# Edits to a minibinder against a Demequina antitoxin

The target was a type II toxin-antitoxin system prevent-host-death family antitoxin from Demequina, or possibly one domain of it.

Target sequence: MTATSDYPSMADARASLAAVLDAAAAGGAVTIGRRGRPASAVVGAEQLRAFLARSVPSRAQVLVEDDGFVLLLEGSPFVSEGETLDDAVTEMILALREYAEDWVDHLHAASNHEQSWGLVNLVRLSDDGQLAGWLTA

Starting binder sequence: MSRDEVFEEAFKLLKEGKLDEMFELLEKEGFTMPEFNYWLLINVPRDMWNSAGEWYEKYLEWKRRR

All structures, and every judgment that an edit strengthened, weakened or preserved binding, came from computation rather than measurement.

## Helix 3 and the adjoining loop

The first variant, Y38F/L41R/I42V, changed three residues in the binder's third helix. Y38 had rested against target E98 and Y99 and formed hydrogen bonds to D102 and the Y99 backbone. L41 had contacted target P77, F78 and Y99, and I42 had touched Y99. Predicted binding was about the same, so the starting design remained the parent sequence, the best so far and the basis for further edits. F38 lost both hydrogen bonds and V42 hardly reached the target, while R41 kept the leucine's packing partners and bonded to the target P77 backbone. Gains and losses may have cancelled.

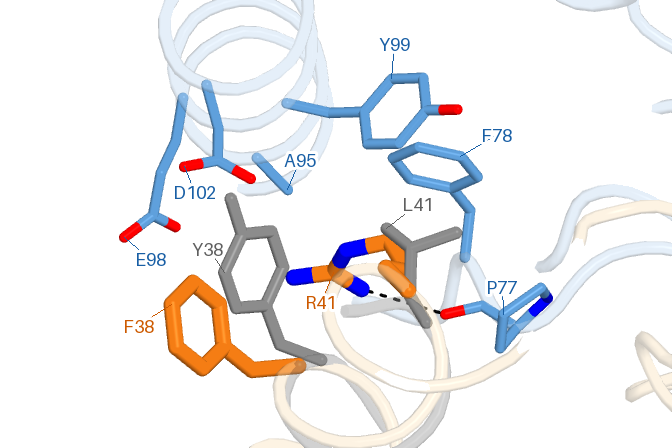
L41R and Y38F near target P77, F78, E98, Y99 and D102, with old side chains in gray, new ones in orange and target residues in blue. Throughout, dashed lines are the polar contacts of just the one model drawn; a bond that most other predictions lack is treated as absent in the text.

P34M replaced a binder proline that lay against target V79 and E81. The edit was predicted to be harmless but offered no gain, and it was not kept. Methionine contacted target V79 and S80, suggesting that another nonpolar side chain could cover this spot.

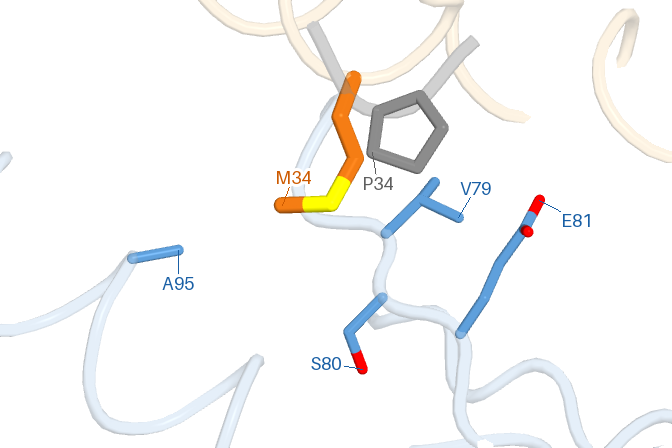
P34M beside target V79, S80 and E81.

L41F/P45Y/R46E altered the leucine on target P77, F78 and Y99, along with two binder residues near target N112, which P45 grazed and R46 leaned on. This variant came out level in the prediction and was set aside. F41 added packing against target H113 and Y45 settled on N112, but E46 made no lasting contact. The tyrosine may have compensated for the missing arginine.

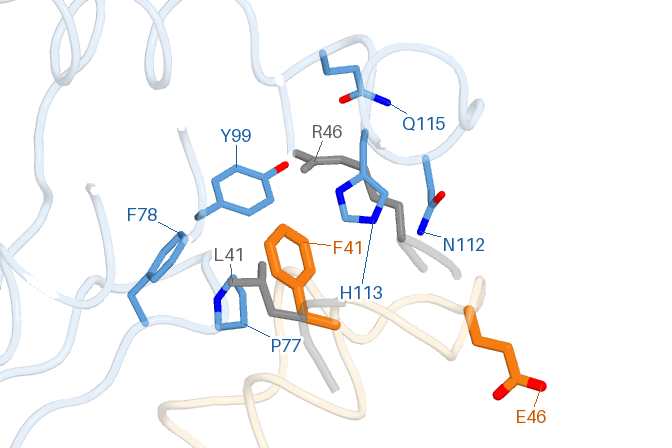
L41F and R46E with target P77, F78, Y99, N112 and H113.

## Helix 4

R64T shortened a residue near the binder's C-terminus that only brushed target E65. Predicted binding was essentially unchanged, and the parent sequence stood. T64 had no steady partner, but binder K63 formed a salt bridge with target E65, so a neighboring positive charge could apparently serve that carboxylate.

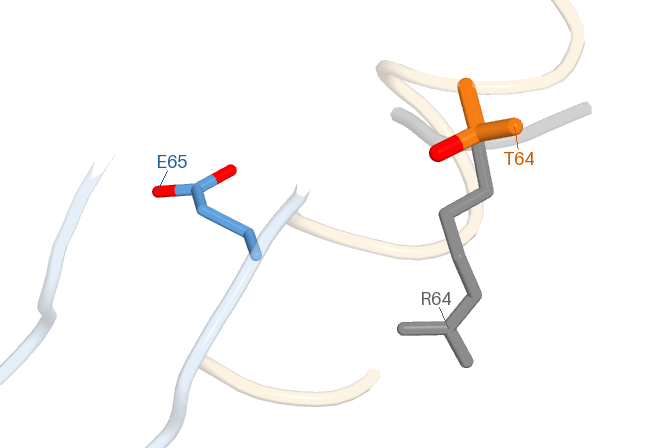
R64T near target E65.

In Y56I/E57K, the outgoing tyrosine had lain on target V70 and V79 and hydrogen-bonded to E81, whereas the glutamate had no consistent contact. The variant came out far ahead in the prediction and became the parent sequence. I56 packed against target L72 and V79, and K57 bonded to target Q61 and lay along L63. Elsewhere, binder R46 gained a hydrogen bond to target S116. Isoleucine plausibly suited the nonpolar strand surface, and replacing glutamate may have eased repulsion from this acidic target, but neither edit was tested alone.

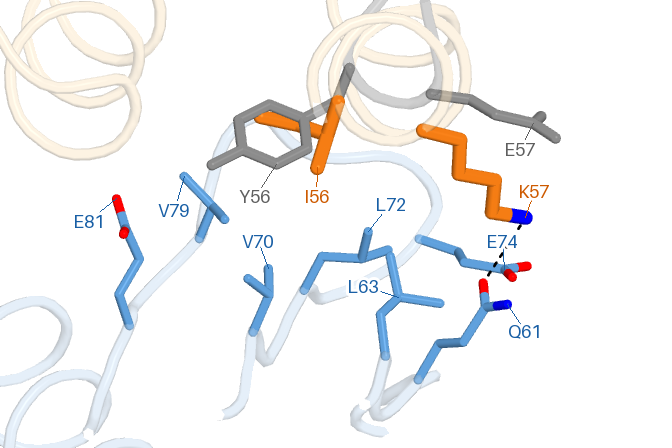
Y56I and E57K facing target Q61, L63, V70, L72, V79 and E81.

## Helix 3 against the target's P77–E81 stretch

L41A cut back the binder side chain that spanned target P77, F78 and Y99. Predicted binding was much weaker, and the leucine was retained. Alanine still touched P77 and F78 but lost Y99, and the hydrogen bond from its backbone to target H113 disappeared. A methyl group was probably too small to fill this hydrophobic site, even though binder W49 picked up contacts with target F78 and Y99.

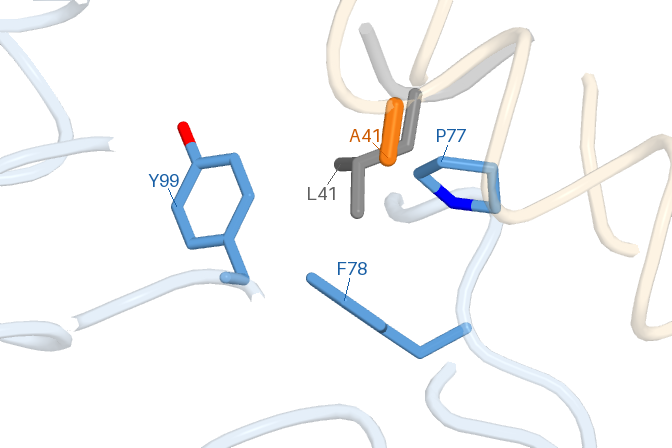
L41A with target P77, F78 and Y99.

P34A removed the proline ring, which in this parent sequence touched target V79, S80 and E81. The edit was predicted to be harmful and was dropped. Alanine reached only V79. Since methionine had been tolerated, reduced surface coverage was a likelier cause than a strict need for proline.

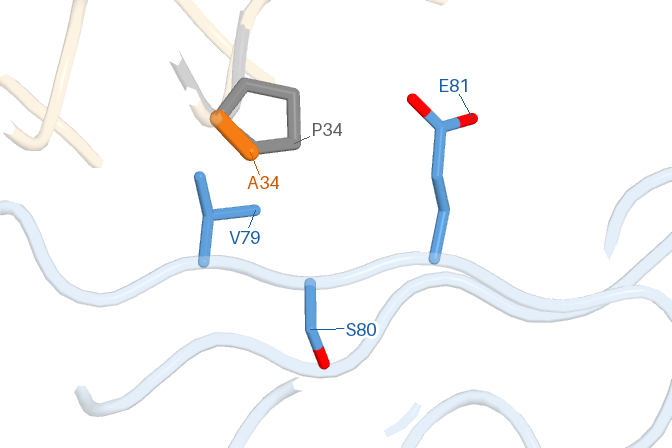
P34A next to target V79, S80 and E81.

## Helix 4 and the target's G75 loop

G53S added a side chain where the binder's glycine had made only glancing contact with target L72. Predicted binding was stronger, and the edit entered the parent sequence. Serine sat against target G75 and hydrogen-bonded to its backbone. A small hydroxyl-bearing residue seemed well matched to the exposed loop backbone, and replacing glycine may also have steadied the helix.

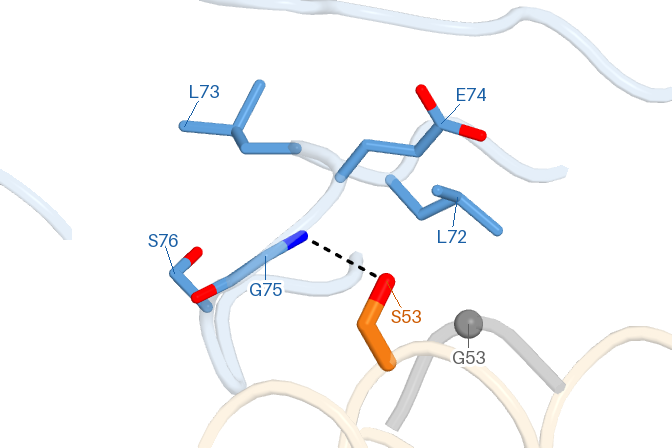
G53S alongside target L72, L73, E74, G75 and S76.

## Contacts across helices 3 and 4

I42T/R46I/L60M changed three contacting residues. I42 had packed on target Y99, with a backbone bond to H113. R46 had hydrogen-bonded to target Q115 and S116, and L60 had covered target L63, E65 and V70. The variant fell far behind in the prediction and was discarded. T42 only skimmed target D102 and L107, I46 touched N112 and Q115 without hydrogen bonding, and M60 kept only V70. Each position gave something up, so the cost could not be assigned to one.

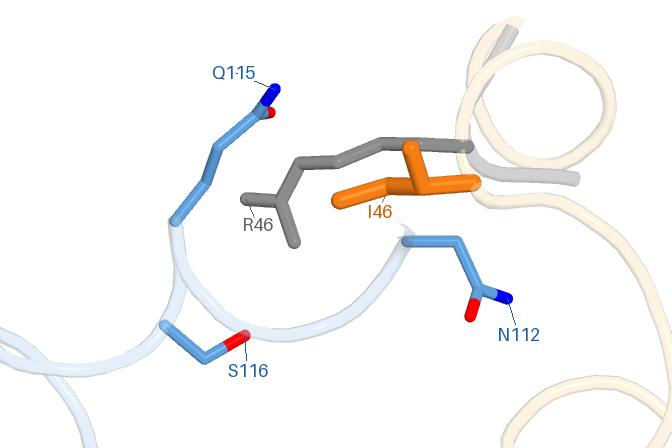
R46I near target N112, Q115 and S116.

L41F/R46Q/I56L exchanged the leucine on target P77, F78 and Y99, the arginine bonded to Q115 and S116, and the isoleucine on L72 and V79. Together the edits were predicted to be very harmful, and none was carried forward. F41 kept the leucine's contacts and added target H113, but Q46 scarcely reached N112, and L56 contacted L63 in place of L72 and V79. Phenylalanine had appeared in a neutral variant, which pointed tentatively to positions 46 and 56. Arginine had also been replaced in that variant, but before it had acquired its hydrogen bonds.

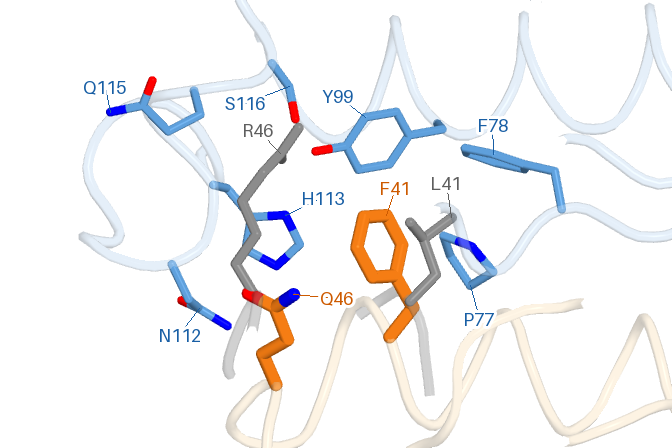
L41F and R46Q with target P77, F78, Y99, H113, Q115 and S116.

N37M/I56Y/K57L came next. N37 had contacted target P77 and V79 and bonded to the P77 backbone, and I56 had rested on target L72 and V79. K57 had formed a hydrogen bond with target Q61 and a salt bridge with E74. The variant came out ahead in the prediction and became the parent sequence. M37 packed on P77 and V79, the restored Y56 regained V70 and its bond to E81, and L57 lightly touched L63. Binder I42 gained packing on target L107 and a backbone bond to N112, while S53 lost its bond to G75. Methionine may have suited the nonpolar P77 and V79 better than asparagine, although its contribution was not isolated. The result also cautioned against crediting the earlier gain to removal of the tyrosine.

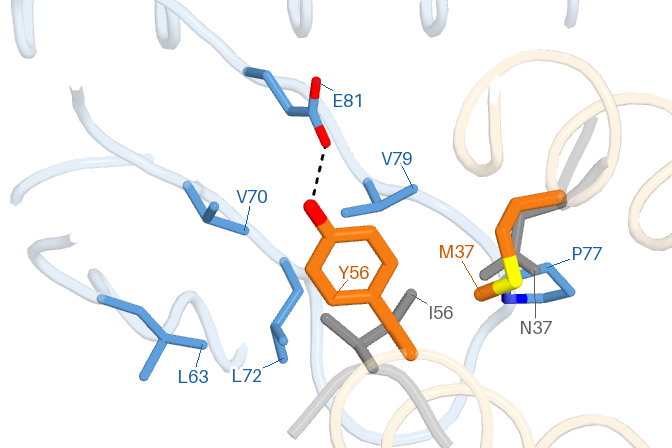
I56Y and N37M against target L63, V70, L72, P77, V79 and E81.

N43T/Y56A combined an edit at a binder residue that grazed target N112 with removal of the ring that contacted V70, V79 and E81. Predicted binding weakened sharply, and the parent sequence was kept. T43 had no stable contact, and A56 barely reached target L72 and V79. Lost packing at position 56 was a likely cause, but binder I42 also lost its backbone bonds to target N112 and H113, so the neighboring threonine may have contributed.

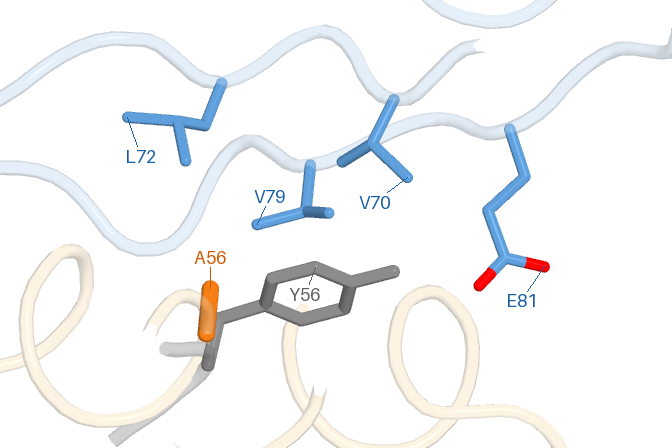
Y56A with target V70, L72, V79 and E81.

## Binder residues around target P77 and Y99

L41W placed the largest aromatic side chain where leucine had fitted against target P77, F78 and Y99. It came out far behind in the prediction and was not adopted. Tryptophan kept those partners and added target S76 and H113, but hydrogen bonds from binder Y38 to the target Y99 backbone and from the I42 backbone to N112 were lost. The rigid double ring probably displaced its neighbors, a problem that the flexible arginine and smaller phenylalanine may have avoided.

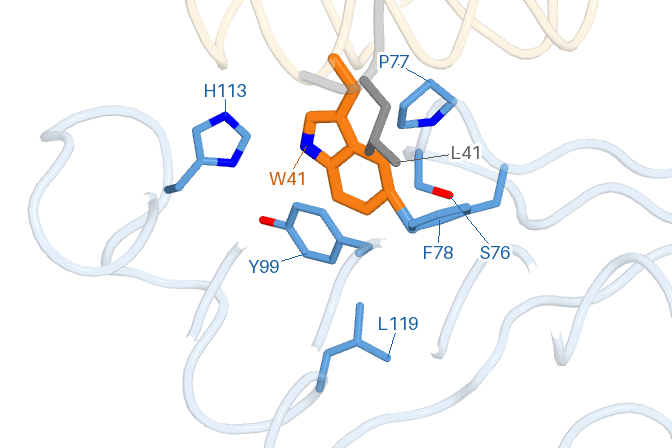
L41W among target S76, P77, F78, Y99, H113 and L119.

L40K introduced a charge at a binder position that had only brushed target P77. The edit was predicted to be strongly harmful, so leucine stayed. Lysine packed on P77, while binder A52 lost its contact with that proline and I42 lost its backbone bond to target N112. These shifts did not clearly explain so large a penalty. Leucine may have been supporting the binder's own helix packing.

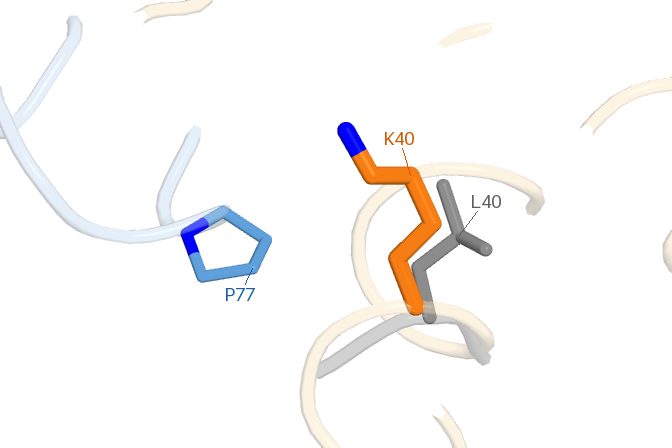
L40K beside target P77.

Y38H/R46F/S53I replaced the tyrosine bonded to target Y99 and D102, the arginine on Q115 and S116, and the serine loosely adjoining L72 through S76. Predicted binding was weaker, and the edits were discarded. H38 touched target A95 and Y99 without the tyrosine's hydrogen bonds, F46 barely met N112, and I53 packed on L72. Binder I42 also lost both backbone bonds to the target. The new packing apparently did not offset the lost polar contacts.

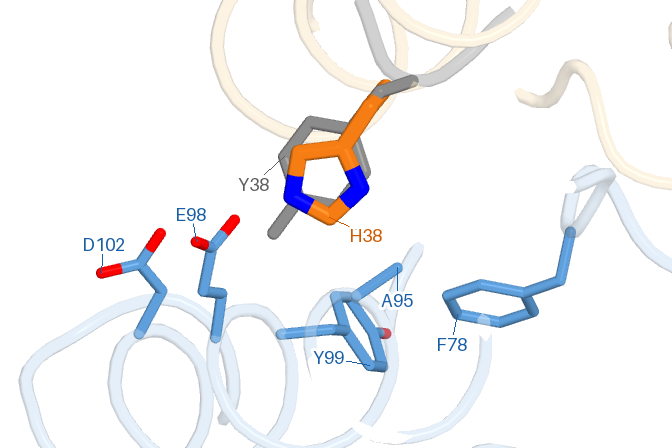
Y38H with target F78, A95, E98, Y99 and D102.

M37Y/A52P changed two binder residues resting on target P77, of which M37 also touched V79. This variant finished far behind in the prediction, leaving the parent sequence in place. Y37 kept the methionine's partners, P52 shifted to target G75 and S76, and binder I42 and V44 both lost backbone bonds to target N112. Proline may have distorted helix 4, though an effect of the bulkier tyrosine could not be excluded.

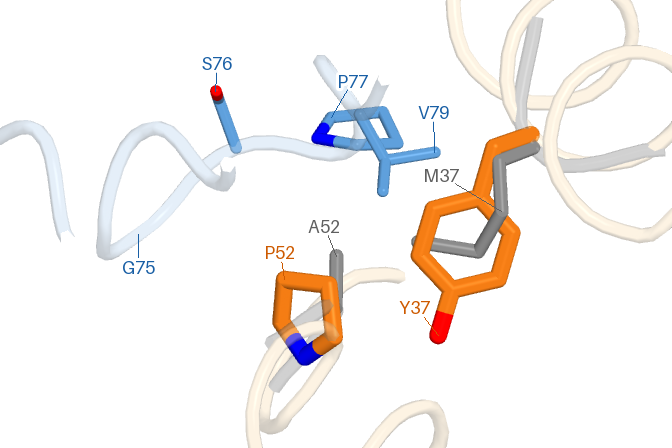
M37Y and A52P near target G75, S76, P77 and V79.

## What the predictions favored

The best design carried N37M/G53S/E57L relative to the start, with Y56 restored. It came out far ahead of the starting binder in the prediction, and its interface was modelled with confidence.

Final binder sequence: MSRDEVFEEAFKLLKEGKLDEMFELLEKEGFTMPEFMYWLLINVPRDMWNSASEWYLKYLEWKRRR

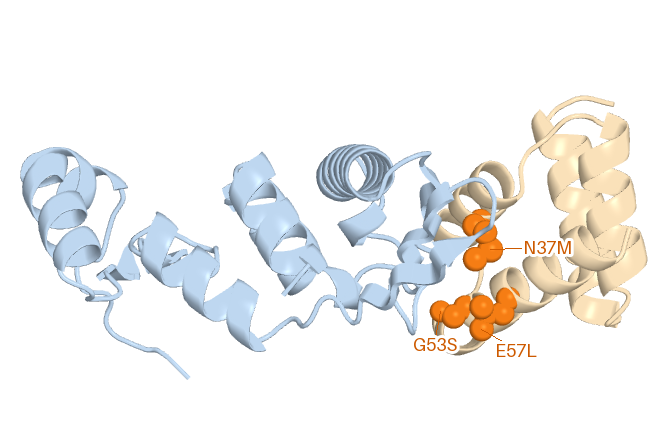
The final complex, with the target in pale blue, the binder in pale orange and side chains that differ from the start as orange spheres.

The predictions favored nonpolar coverage of target P77, F78, V79 and Y99. Binder L41 was central to it, supported by M37, I42, W49 and A52, with proline or methionine at position 34. On the target's V70, L72 and V79, they favored a substantial side chain at binder position 56, either isoleucine or a tyrosine that also bonded to E81. Nearby, binder L60 and R64 met target E65.

Around this core, the favored design had binder Y38 hydrogen-bonded to target Y99 and D102, R46 reaching Q115 and S116, and the backbone of residues 41, 42 and 44 bonded to N112 and H113. Serine was preferred to glycine at position 53, and both lysine and leucine appeared in improved variants in place of E57, though never as lone edits.

The clearest edits to avoid were alanine or tryptophan at binder position 41, lysine at 40 and alanine at 34. On the weaker evidence of combined edits, the predictions also disfavored alanine or leucine at 56, proline at 52, and replacing R46 once it was hydrogen-bonded to the target.